# Substitutions in a nanobody against a bacterial YlbF family regulator

Target, the YlbF family regulator: MSIREKKEELLNAIKVSKEYMAFEDAKRDLSSYPDQGSFLDEYKQLLLESQLEQLLGGGSNSNLQEKMEVMYEELSKHEVINRYLIAEYQLKNVLTNIYKDLNHIVEYSESDNRFFFS

Starting nanobody, numbered sequentially along its chain: EVQLLESGGGLVQPGGSLRLSCAASGRTDSVLAMGWFRQAPGKGREFVATIDLPLGLTYYGDSVKGRFTISRDNSKNTAYLQMNSLRAEDTAVYYCAAGDDFLDLRRGNTGYAYWGQGTQVTVSS

All structures and outcomes here come from a predictive model, and real binding may differ.

## F102W

F102W in CDR3 left predicted binding about unchanged. The binder's phenylalanine lay against target Y72 and N82, and tryptophan kept both contacts while also reaching L85. The larger ring apparently fitted without adding much, so the starting design remained the parent sequence.

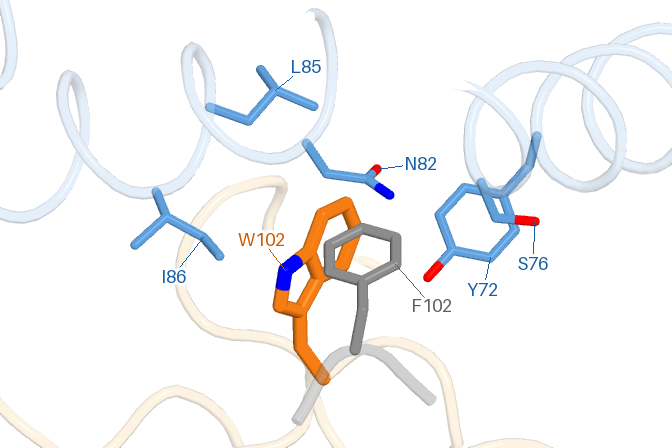
F102W near target Y72, N82 and L85, with the old side chain in gray, the new one in orange and target residues in blue. These views use one predicted model apiece and draw its polar contacts as dashes; some don't hold up in repeat predictions, and the text doesn't count them.

## L57I/F102A/L103W

This variant, spanning CDR2 and CDR3, underperformed in silico and was dropped. In the parent sequence, binder L57 and F102 both rested on target Y72, which binder L103 only grazed. The variant could not be placed reliably on the target. Alanine may have left Y72 poorly covered, but the three effects cannot be separated.

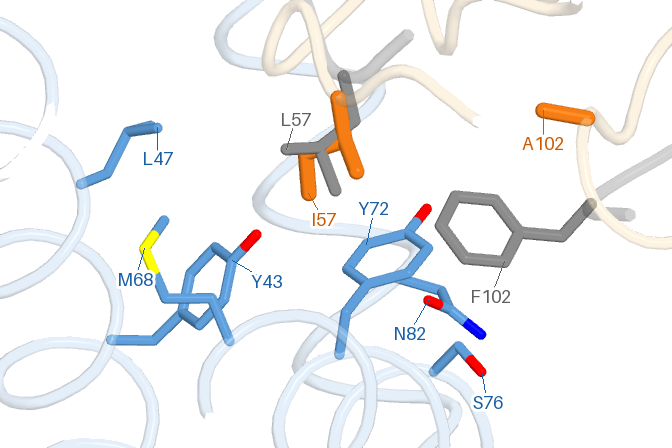
L57I and F102A near target M68, Y72 and N82.

## S30R/L53I

S30R/L53I was expected to hurt binding greatly and was set aside. Binder S30 in CDR1 had no consistent partner, whereas L53 in CDR2 sat against target Y89. No dependable binding mode emerged. Isoleucine branches closer to the backbone than leucine and may fit poorly here, although the added charge could also be responsible.

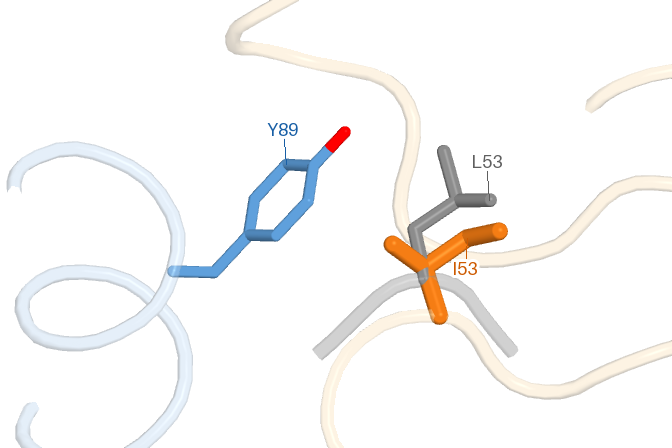
L53I beside target Y89.

## L53Q/F102Y

With L53Q/F102Y, the nanobody was expected to be a much weaker binder, and the parent sequence stayed. The substitutions put an amide where leucine had met target Y89 and added a hydroxyl to the ring touching target Y72 and N82. The variant's placement was uncertain, so loss of nonpolar contact with Y89 is only a plausible explanation.

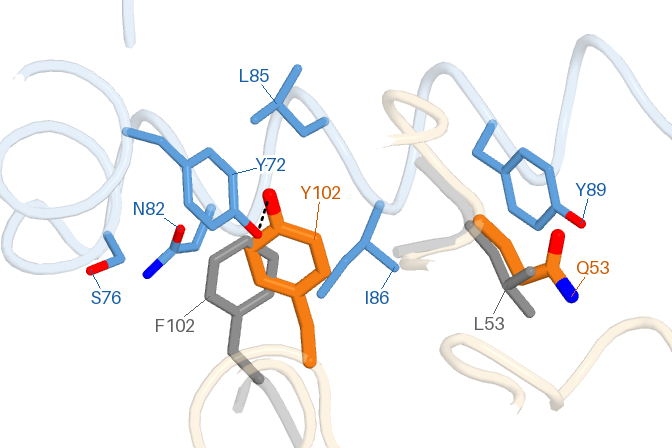
L53Q and F102Y with target Y72, N82 and Y89.

## L105F

L105F in CDR3 performed about as well as the parent sequence in silico and was not kept. Neither side chain engaged the target consistently, suggesting that this position offers little to build on. A contact between binder framework S75 and target K100 disappeared at no evident cost.

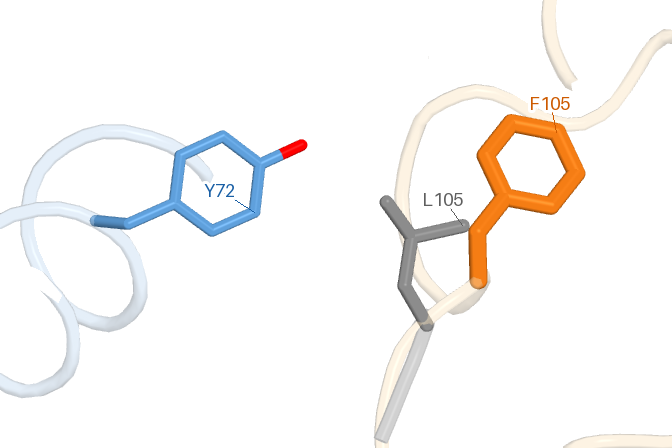
L105F with target Y72.

## L57M/Y59K

The CDR2 pair L57M/Y59K outperformed the starting design in silico and became the parent sequence. Binder L57 had touched target Y72, while the flexible methionine lay against M68 and E69 instead. Lysine preserved the old tyrosine's contact with target E69 and added a salt bridge to it. Binder L103 also settled against target Y72. Either better packing or charge pairing could account for the gain.

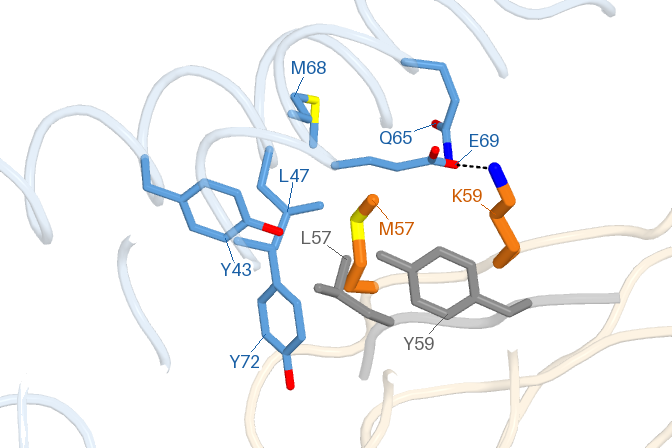
L57M and Y59K near target M68, E69 and Y72.

## P54L

P54L in CDR2 was expected to hurt and was not retained. Proline had touched target Y89, and leucine extended to L85 and I86 as well. Binder V31 gained a backbone hydrogen bond to target Y89, but binder D29 lost its own to target Q90, and framework N74 and S75 lost their contacts. Proline restricts the backbone, so its value may lie in shaping the loop.

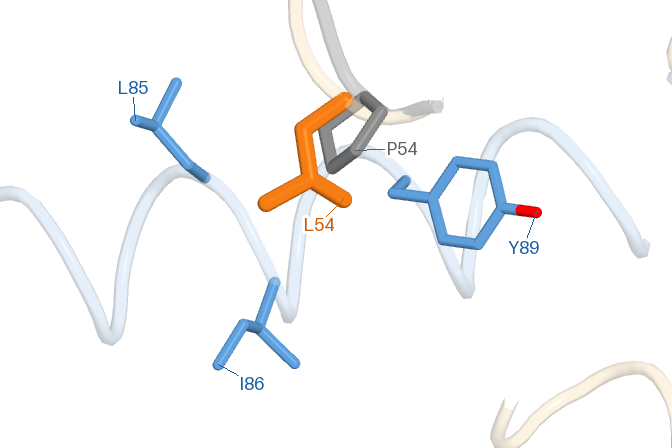
P54L with target L85, I86 and Y89.

## P54L/L55F

P54L/L55F underperformed by a wide margin in silico and was discarded. The binder's new L54 touched target L85 as well as Y89. Phenylalanine at 55 kept leucine's contacts with target Y43, K44, Y72 and L85 and added L47. Because the decline exceeded that of P54L alone, the bulky ring probably carried a further cost in this background, which the added contact does not explain.

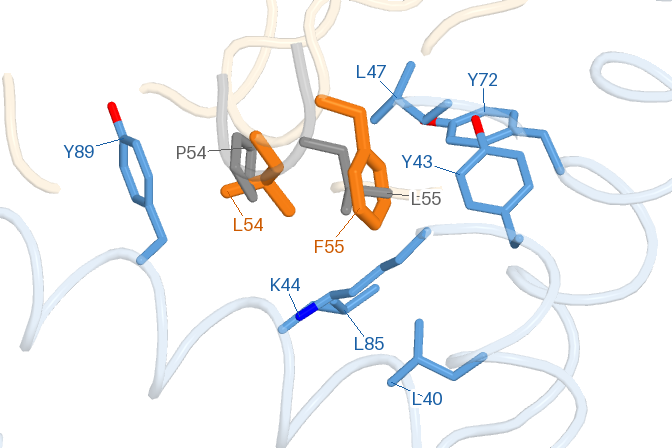
P54L and L55F among target Y43, L47, Y72, L85 and Y89.

## M57F/K59Y/D100N

Little change in binding was predicted for M57F/K59Y/D100N, so the parent sequence stood. Phenylalanine at 57 touched target E69 and Y72 in place of M68 and E69. Tyrosine at 59 gave up the salt bridge for contact with target Y72, and binder position 100 in CDR3 remained unengaged. Aromatic packing may have compensated for the lost charge pair.

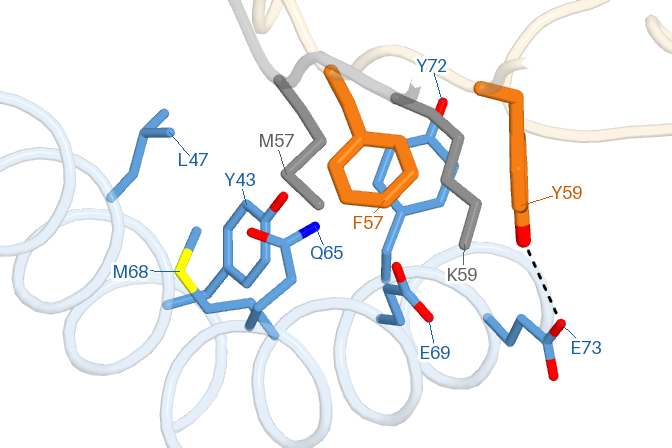
M57F and K59Y near target M68, E69 and Y72.

## L53V/G56N

The CDR2 variant L53V/G56N was expected to be a far weaker binder and was dropped. Valine still reached target Y89, while asparagine lost glycine's faint contact with target Q51. Binder L103 left target Y72, and binder N74 swapped packing on target Y89 for a hydrogen bond. A shorter side chain at 53 may have changed how the loop sat, though G56N could share the blame.

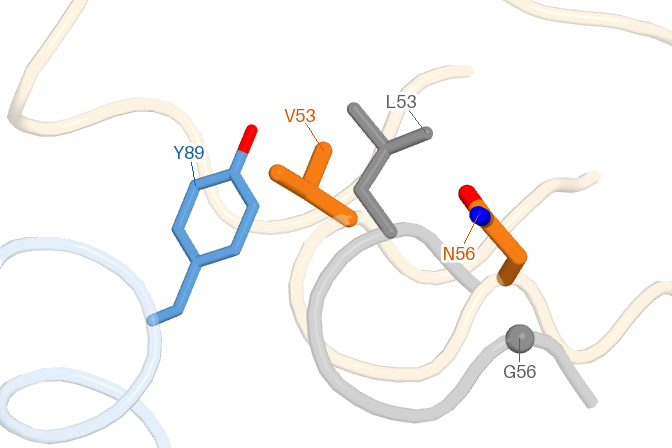
L53V and G56N with target Y89.

## P54F/L55S/F102Y

P54F/L55S/F102Y fell far below the parent sequence in silico and was not kept. The original side chains had met target Y89 through position 54, Y43, K44, Y72 and L85 through 55, and Y72 through 102. The variant had no reliable placement to compare. Given the P54L result, losing the proline was a reasonable suspect.

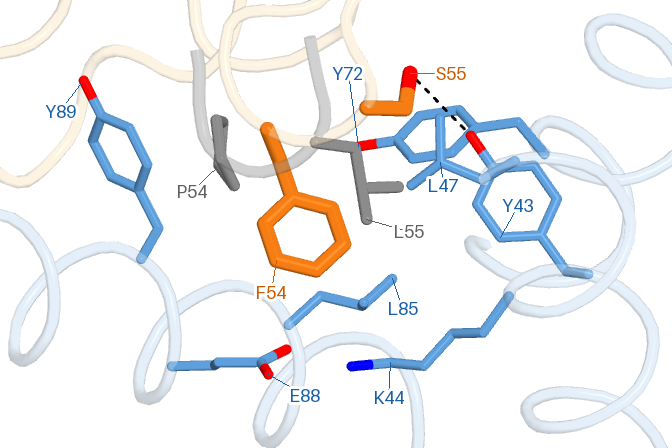
P54F and L55S near target Y43, Y72, L85 and Y89.

## V31Y/T58Y/L103I

V31Y/T58Y/L103I, touching all three CDRs, was expected neither to help nor to hurt and was not adopted. Tyrosine at 58 kept the backbone hydrogen bond to target Q65, added hydrogen bonds to S50 and leaned on Q54. However, position 31 lost its slight touch on target Y89, isoleucine at 103 retained E73 but not Y72, and binder D29 lost its bond to target Q90. These gains and losses may have cancelled.

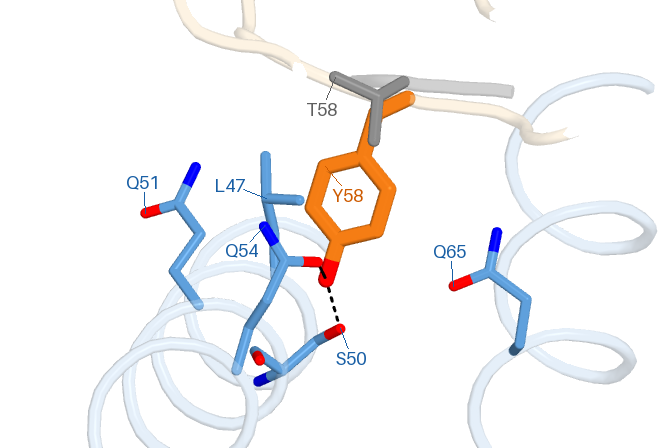
T58Y with target S50, Q54 and Q65.

## L55S/M57R/K59Y

This CDR2 combination was expected to be a weaker binder, leaving the parent sequence in place. The nanobody shifted on the target, and serine at 55 retained only target Y72 from leucine's contacts. Arginine at 57 left target M68 and E69 for Y72 and a salt bridge with E73, while tyrosine at 59 lost hold of E69. Binder D52 also lost its hydrogen bond to target Y72. The new charge pair apparently could not offset these losses.

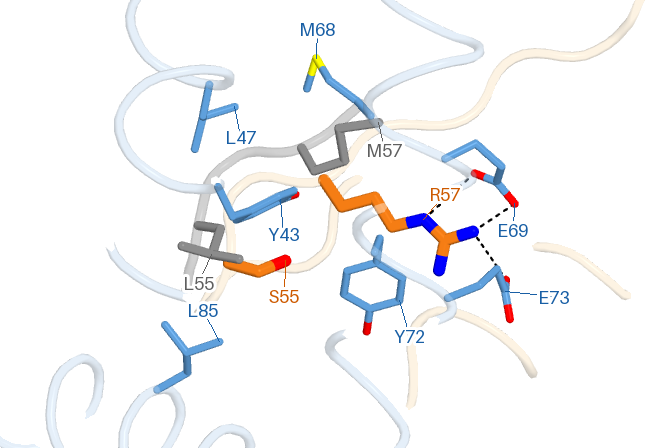
L55S and M57R near target Y43, M68, E69, Y72 and E73.

## L53F/F102Y

L53F/F102Y roughly matched the parent sequence in silico and was not carried forward. Phenylalanine maintained leucine's contact with target Y89. Tyrosine at 102 left target Y72 to rest on N82 and I86, hydrogen bonding to N82. Since F102Y was tolerated here, L53Q became the likelier cause of the L53Q/F102Y decline, though the parent sequences differed.

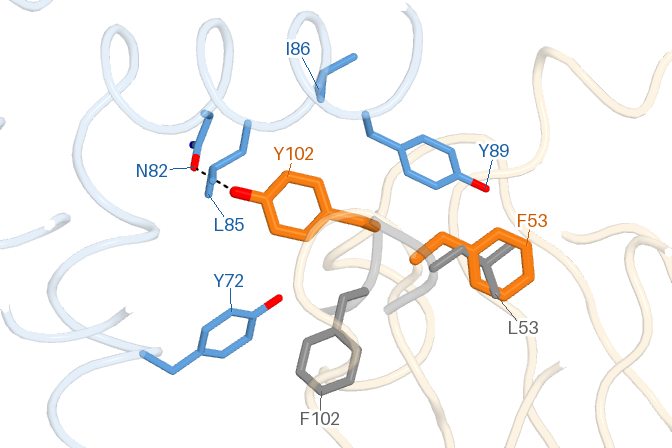
L53F and F102Y near target Y72, N82, I86 and Y89, with the old binder superimposed on the new pose.

## L55S

On its own, L55S was expected to help, and it entered the parent sequence. Serine gave up leucine's contacts with target K44 and L85 but kept Y43 and Y72. The backbones of binder S55 and M57 both gained hydrogen bonds to target Y43, and binder P54 reached target L85 and I86. Binder D52 lost its bond to target Y72, and binder L32 left I86.

A smaller side chain probably let the CDR2 backbone settle closer. The earlier declines involving L55S thus seem to have depended on the accompanying substitutions.

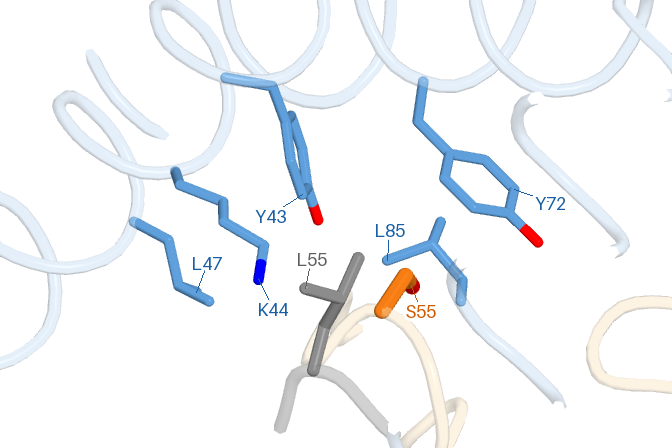
L55S among target Y43, K44, Y72 and L85.

## D52A/L53I/S55K

D52A/L53I/S55K in CDR2 was expected to hurt severely and was discarded. Alanine rested on target Y72, which aspartate had only brushed, and isoleucine still met Y89. Lysine kept the backbone bond to target Y43 but stopped packing against it, reaching L85 and hydrogen bonding to N82. The nanobody shifted, and its L32 left target Y89. Renewed bulk at 55 or altered branching at 53 may have been responsible, but neither was isolated.

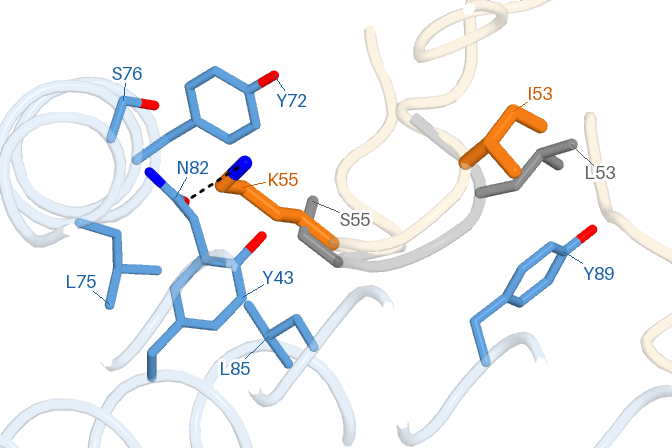
L53I and S55K near target Y43, Y72, N82, L85 and Y89.

## G56V/K59Y/L103F

With G56V/K59Y/L103F, the nanobody was expected to be a stronger binder, and all three were kept. Valine packed against target L47, which glycine had scarcely reached. Lysine at 59 no longer formed its salt bridge in the parent sequence and only skimmed target Q65, whereas tyrosine lay against E69. Phenylalanine at 103 covered target Y72, E73 and S76, where leucine had lacked a steady contact. Binder D52 regained its hydrogen bond to target Y72. Better filling of the interface probably helped, though credit cannot be divided.

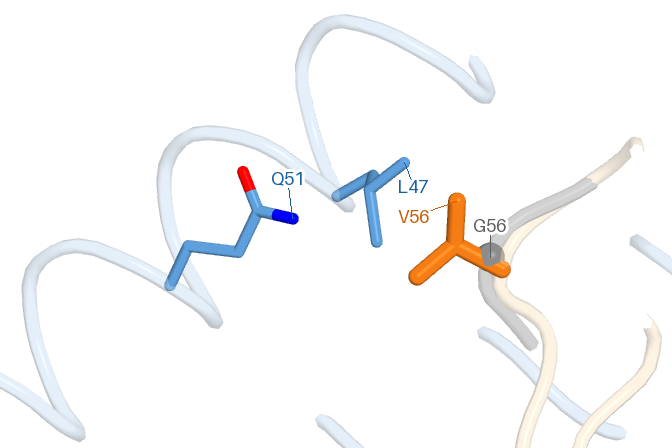
G56V with target L47 and Q51.

## What the predictions favor

The best design carried L55S/G56V/L57M/L103F, with position 59 back to tyrosine. It far outperformed the starting design in silico, and its interface was predicted with confidence.

Final sequence: EVQLLESGGGLVQPGGSLRLSCAASGRTDSVLAMGWFRQAPGKGREFVATIDLPSVMTYYGDSVKGRFTISRDNSKNTAYLQMNSLRAEDTAVYYCAAGDDFFDLRRGNTGYAYWGQGTQVTVSS

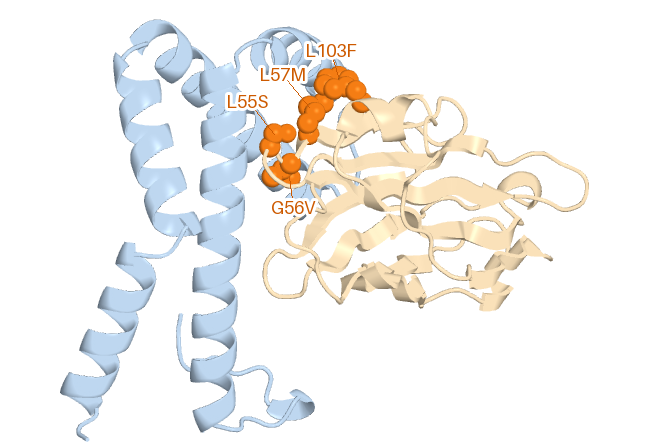
The final complex, with the target in pale blue, the binder in pale orange and side chains that differ from the start as orange spheres.

The predictions favor an interface led by CDR2 on the target's helices. Binder position 53 suits leucine or phenylalanine against target Y89, and 54 suits proline against L85, I86 and Y89. A small serine at 55 appears to let the loop backbone bond to target Y43. Nonpolar V56 and M57 then cover target L47, Y43 and M68, while Y59 rests on E69.

Target Y72 is the hub, receiving a hydrogen bond from binder D52 and packing from S55, M57 and the aromatic CDR3 residues F102 and F103. Around it, the predictions retain polar links from binder R106 to target E73, from T58 to Q65 and from the D29 backbone to Q90.

They disfavor replacing binder P54. Less certainly, because these were tested only in combinations, they disfavor isoleucine, valine or glutamine at 53, phenylalanine or lysine at 55, and arginine at 57. Extra contacts alone did not reliably improve predicted binding, and preserving the fit of CDR2 appears to matter more.